User: A lone tyrosine sits on a strand at the binding site of my target, the S1 motif domain of polyribonucleotide nucleotidyltransferase from Aster yellows witches'-broom phytoplasma.

Target: GTCYQASILRFLSDKQGKMIGAVAQVCPGIEGLIHVNKMKFQKITDVLKIGETVLVKCTKINERGRIDFLLLPKK

Starting minibinder, 79 residues: SNNGRPFTPLTRSQAISLRAEYRRIFKKTFKEHLAEIIRDGKKNGKSKAQVEKELKRARKSMPRAFGQIIDKFNAALAQ

Predicted structure:
């Protein structure tokens, strides 16, 4: 698929504090999730910062309509 | 030169492309999800009534969720 620029809005954790991923916005009201288990690096917070613009690919959409993003190297 | 970034960070053209890609992926995902409900029901011994209830719920909720996202794309593109 096509690559898109997205801004990192916030990190997402479950109730136990386990990191799930980073929420990224491609346009107003349209967000997707970069899953931690798809990161090659150790910690997603060491790689990404809130407000950062990154390149992503749209990979899947879950049953609730949420976009799953794959983080691409370098924008 | 201005501060009026209409889509930060996507351009209008990229947003149109993403909306089209979203439509395509949803169509595939929806079919696969319905098929998965049927397969999982058989594998786990669910009753026909329970499988039908799950299918009915998915046929209602997934297009609704899709429509809400498409509405947001359309609103963003109208601006």
């Amino acid at each position: 698929g096509t690559c898109y620029q997205a801004s990192i809005l916030r990190f997402l954790s479950d109730k136990q504090g386990k990191m799930i991923g980073a929420v990224a916005q491609v346009c107003p009201g349209i967000e997707g999730l970069i899953h931690v288990n798809k990161m090659k690096f150790q910690k997603i917070t060491d790689v990404l910062k809130i407000g950062e613009t990154v390149l992503v690919k749209c990979t899947k959409i879950n049953e609730r309509g949420r976009i799953d993003f794959l983080l691409l190297p370098k924008k | 030169s201005n501060n009026g970034r209409p889509f930060t960070p996507l351009t209008r053209s990229q947003a149109i492309s993403l909306r089209a890609e979203y439509r395509r992926i949803f169509k595939k995902t929806f079919k696969e999800h319905l098929a998965e409900i049927i397969r999982d029901g058989k594998k786990n011994g669910k009753s026909k009534a329970q499988v039908e209830k799950e299918l009915k719920r998915a046929r209602k909720s997934m297009p609704r969720a899709f429509g809400q996202i498409i509405d947001k794309f359309n609103a963003a593109l109208a601006q």

How do they meet?

Expert: All structures and effects on binding described here are computed predictions, not laboratory measurements. On the binder's first helix, Leu18 and Glu21 engage that tyrosine, target Tyr4, while Tyr22 lies against target Ile61 and Ile67. The second helix reaches target Gly29, Ile30, Glu63 and Arg64.

User: What does p.His33Tyr do in the binder's first helix?

Expert: The mutant ranks about level with the start, which remains the current lead. Histidine only grazes target Glu63, whereas the larger tyrosine rests against it, without evident benefit.

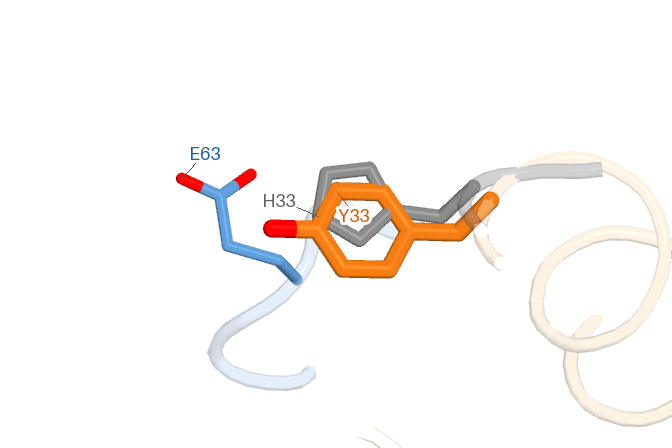
Binder edit p.His33Tyr beside target Glu63, with the old side chain gray, the new one orange and target residues blue. These views use one predicted model apiece and draw its polar contacts as dashes; the text counts only contacts that most of the models share.

User: And p.Leu18Pro, in the same helix?

Expert: It is predicted to destabilize the complex severely. Leucine packs against target Tyr4 and Val26, and its backbone hydrogen-bonds to Tyr4. With proline, no reliable binding arrangement emerges, plausibly because it distorts the helix and removes that packing.

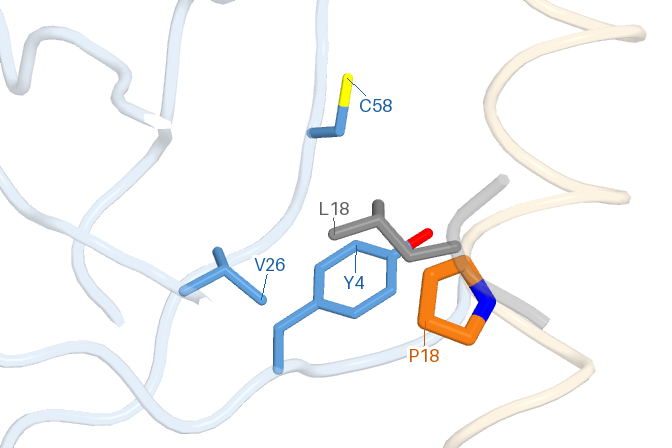
Edit p.Leu18Pro with target Tyr4, Val26 and Cys58.

User: How about p.Phe73Asn, in the second helix?

Expert: This mutant ranks far lower. Phenylalanine covers target Ile30, while the asparagine version cannot be placed with confidence. A small polar amide is probably a poor partner for that hydrocarbon side chain.

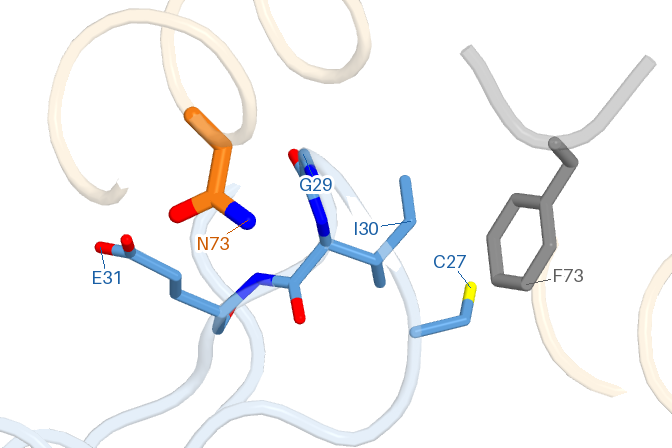
Edit p.Phe73Asn, overlaid on the earlier design's pose, with target Cys27, Gly29, Ile30 and Glu31.

User: What follows from p.Thr11Glu, early in the first helix?

Expert: It ranks higher and becomes the current lead. Threonine has no persistent partner, but glutamate lies against target Cys27. The binder also shifts: its Gln14 gains packing with target Tyr4 and Gln5 and a hydrogen bond to the Gln5 backbone. Meanwhile binder Pro9 leaves target Gln5 and Val26, and binder Leu10 leaves Tyr4. The benefit may come from this rearrangement.

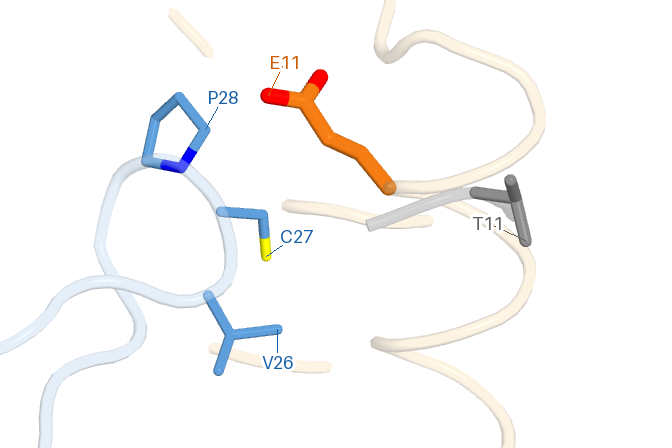
Edit p.Thr11Glu with target Val26, Cys27 and Pro28.

User: Does p.Lys72Ile in the second helix change anything?

Expert: The ranking hardly moves, so lysine stays. In the current pose, either side chain merely brushes target Gly29 and Ile30, perhaps leaving isoleucine little to bury. Binder Ala65 loses its contact with target Arg64.

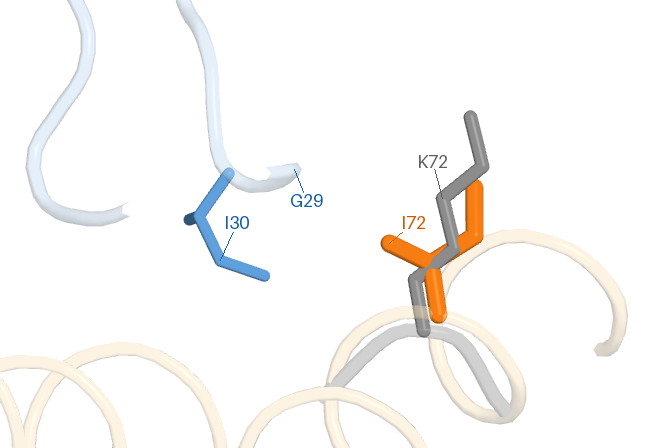
Edit p.Lys72Ile near target Gly29 and Ile30.

User: What about p.Gln14Arg, in the first helix?

Expert: It is predicted to destabilize the complex, and glutamine is kept. Arginine retains target Val26 and hydrogen-bonds to Gln5, but gives up glutamine's backbone bond to Gln5 and its packing with Tyr4 and Gln5. Other contacts come and go too. The shorter amide seems to fit this strand better.

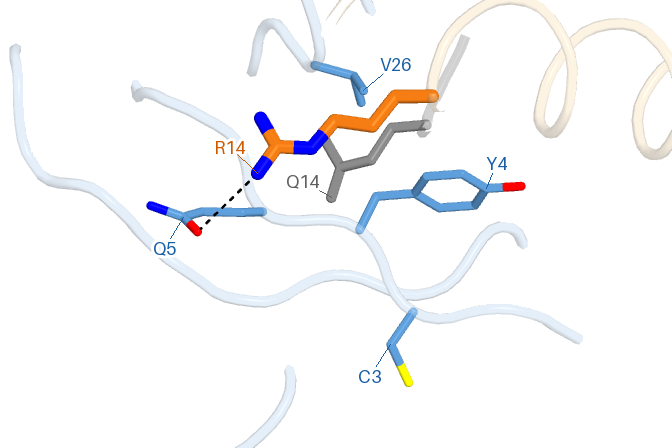
Edit p.Gln14Arg with target Cys3, Tyr4, Gln5 and Val26.

User: Further along that helix, how does p.Phe26Ser fare?

Expert: Serine is predicted to stabilize the complex, and this mutant becomes the current lead. Both side chains only skim target Ile61. Elsewhere, binder Thr29 gains a hydrogen bond to the Ile61 backbone, binder Leu18 regains its backbone bond to target Tyr4, and binder Asn2 meets target Pro28. Removing the bulky ring may let the helix settle.

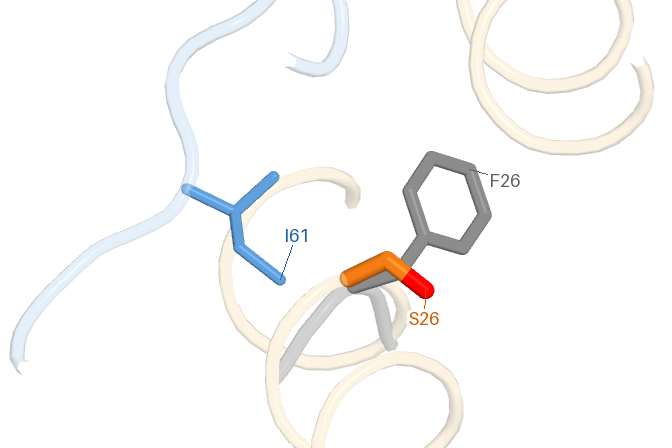
Edit p.Phe26Ser beside target Ile61.

User: And p.Phe73Arg?

Expert: It ranks far below the current lead. Phenylalanine's contact with target Ile30 gives way to a complex with no dependable pose. Arginine is large, but its charge presumably suits this nonpolar spot poorly.

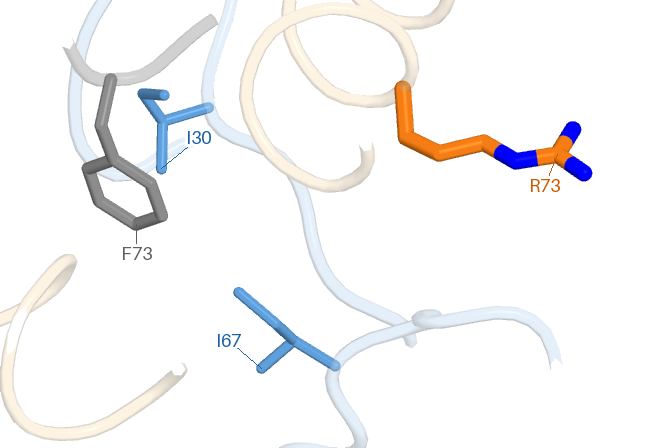
Edit p.Phe73Arg, overlaid on the earlier design's pose, with target Ile30 and Ile67.

User: What happens with p.Glu11Gly?

Expert: The result is roughly a tie, and glutamate stays. Glycine loses the contact with target Cys27, and binder Leu18 loses its backbone bond to target Tyr4. This suggests that touching Cys27 does not by itself explain glutamate's advantage over threonine.

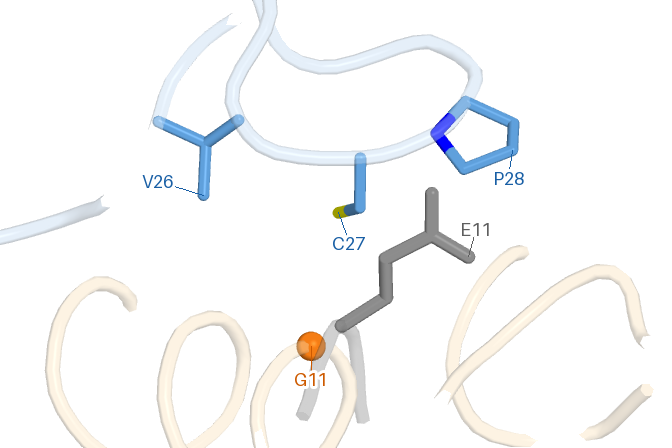
Edit p.Glu11Gly with target Val26, Cys27 and Pro28.

User: How does p.Phe73Tyr compare?

Expert: It ranks lower, so phenylalanine remains. Tyrosine still covers target Ile30, and binder Ser17 gains packing and a hydrogen bond with target Tyr4. However, binder His33 and Ile69 part from target Glu63 and Gly65, respectively. The ring appears to preserve docking, while its hydroxyl may be awkward to accommodate.

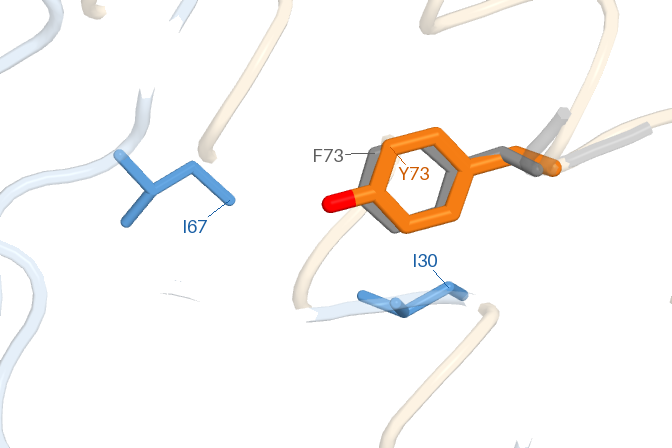
Edit p.Phe73Tyr with target Ile30 and Ile67.

User: Also in the second helix, what does p.Phe66Arg do?

Expert: It is predicted to destabilize the complex greatly. Phenylalanine rests on target Ile61 and Gly65, whereas arginine finds no lasting contact. Binder Ile69 also leaves Gly65 and binder Asn2 leaves target Pro28, although binder Ser26 now meets Ile61. A flat nonpolar ring probably suits the surface beside a glycine better than a flexible charged chain.

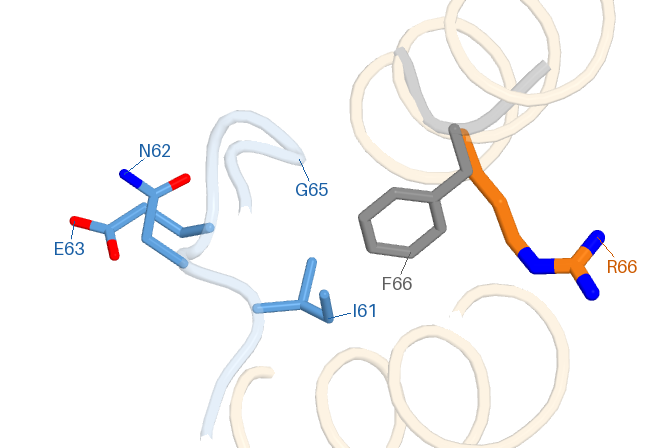
Edit p.Phe66Arg with target Ile61, Asn62, Glu63 and Gly65.

User: And p.Phe7Leu, in the loop before the first helix?

Expert: This mutant ranks higher and takes over as the current lead. Phenylalanine touches target Cys27 and Pro28, and leucine keeps only Cys27. Farther away, binder Ser26 gains packing with target Ile61, and binder Thr29 with target Asn62. The smaller side chain may allow better seating of the helix.

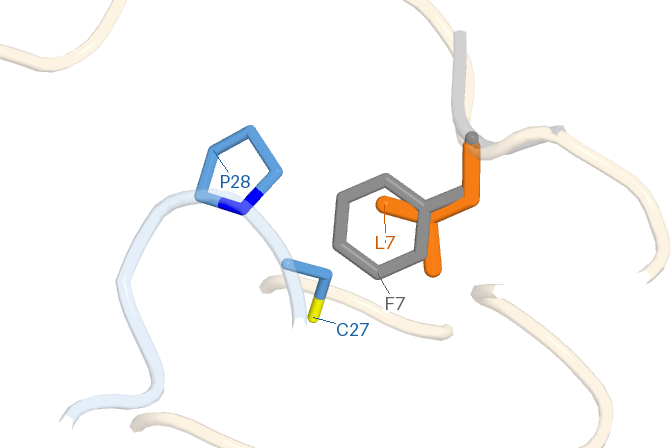
Edit p.Phe7Leu beside target Cys27 and Pro28.

User: What is the effect of p.Glu11Pro?

Expert: Proline is predicted to destabilize the complex and is not kept. Binder positions 11 and 7 both lose target Cys27, binder Arg5 loses target Pro28, and binder Gln14 stops packing against target Gln5, despite new contacts with target Val26 and Gly29. Since glycine is tolerated here, proline's rigid backbone may be disturbing its neighbours.

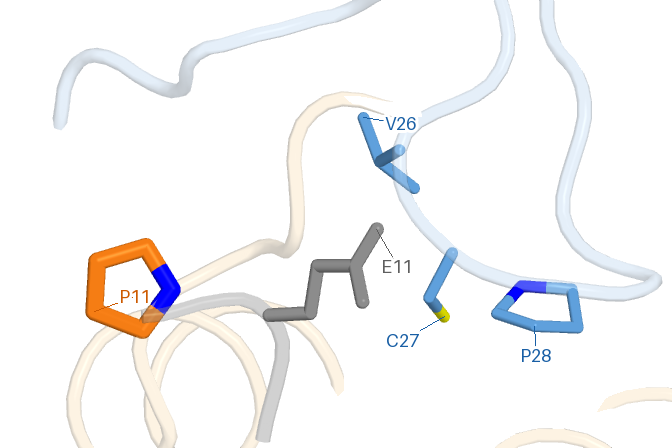
Edit p.Glu11Pro with target Val26, Cys27 and Pro28.

User: Where does p.Ser17Ala, in the first helix, rank?

Expert: About even with the current lead, which stands. Serine and alanine each make only glancing contact with target Tyr4, so the hydroxyl seems to contribute little.

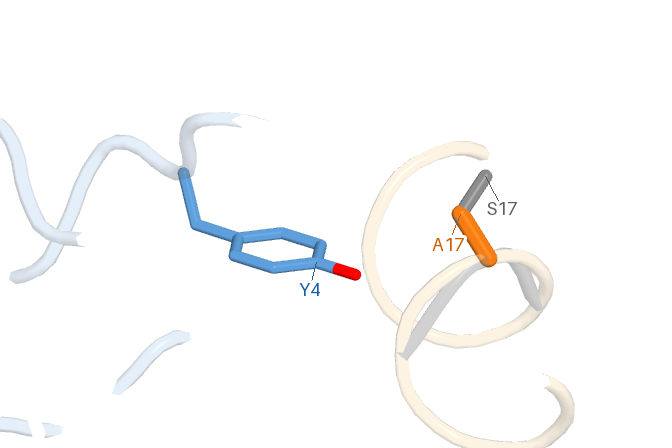
Edit p.Ser17Ala near target Tyr4.

User: What about p.Tyr22Leu, in the same helix?

Expert: The mutant ranks much lower. Leucine keeps target Ile61 and Ile67 but loses tyrosine's packing and backbone hydrogen bond at target Gly65. Binder Leu10, Leu18 and Ile25 also shed contacts, though binder Ile69 reaches Ile67. Both the ring and its hydroxyl may matter, and this edit cannot separate them.

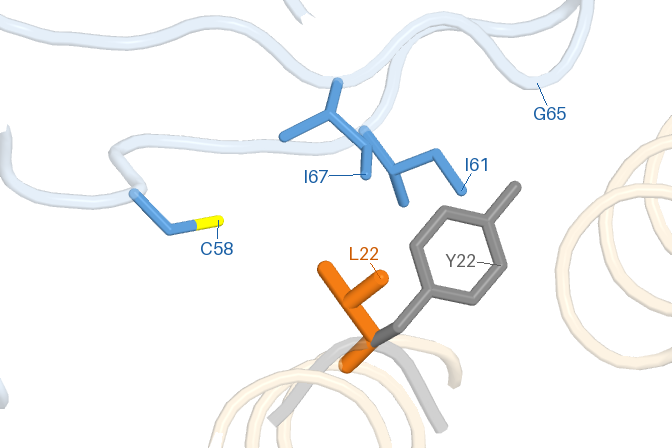
Edit p.Tyr22Leu with target Cys58, Ile61, Gly65 and Ile67.

User: And p.Ala15Asp, also in that helix?

Expert: Aspartate is predicted to destabilize the complex sharply. Alanine scarcely reaches target Cys27, yet the mutant has no trustworthy docking position. The contacts do not explain this, though a larger, charged group might fit badly near target Cys27 and Ile30.

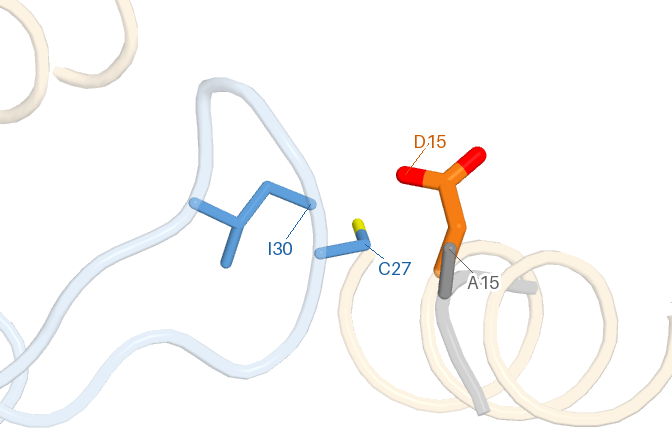
Edit p.Ala15Asp with target Cys27 and Ile30.

User: Which design ranks highest overall?

Expert: The one carrying p.Phe7Leu, p.Thr11Glu and p.Phe26Ser. It ranks far higher than the start, and its interface is predicted with confidence.

Its sequence: SNNGRPLTPLERSQAISLRAEYRRISKKTFKEHLAEIIRDGKKNGKSKAQVEKELKRARKSMPRAFGQIIDKFNAALAQ

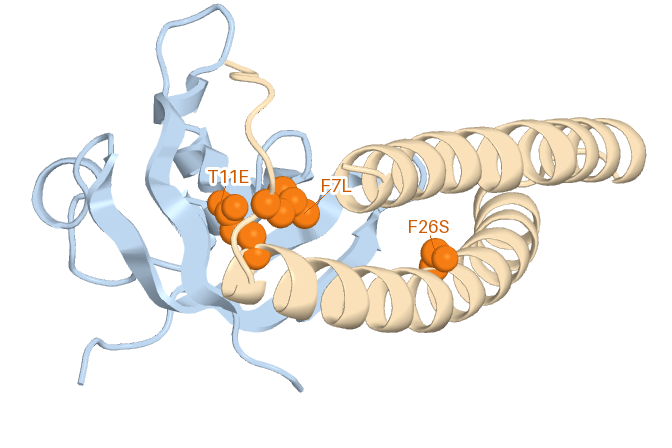
The whole final complex, with the target pale blue, the binder pale orange and the side chains changed by p.Phe7Leu, p.Thr11Glu and p.Phe26Ser as orange spheres.

User: What does this target want from a binder?

Expert: The predictions favor nonpolar packing combined with hydrogen bonds to the target's backbone. On the binder's first helix, that means glutamine at 14 for target Tyr4 and Gln5, leucine at 18 for target Tyr4, Val26 and Cys58, and tyrosine at 22 for target Ile61, Gly65 and Ile67. Binder Glu21 and Thr29 add hydrogen bonds, though no mutant tests them. On the second helix, phenylalanine is favored at 66, over target Ile61 and Gly65, and at 73, over target Ile30.

Leucine at binder position 7 and serine at 26 both outrank phenylalanine, and glutamate or glycine serves at 11. The swaps at 17, 33 and 72 make little difference. The predictions disfavor proline at 11 or 18, arginine at 14 or 66, aspartate at 15, leucine at 22, and added polarity at 73, even tyrosine's hydroxyl.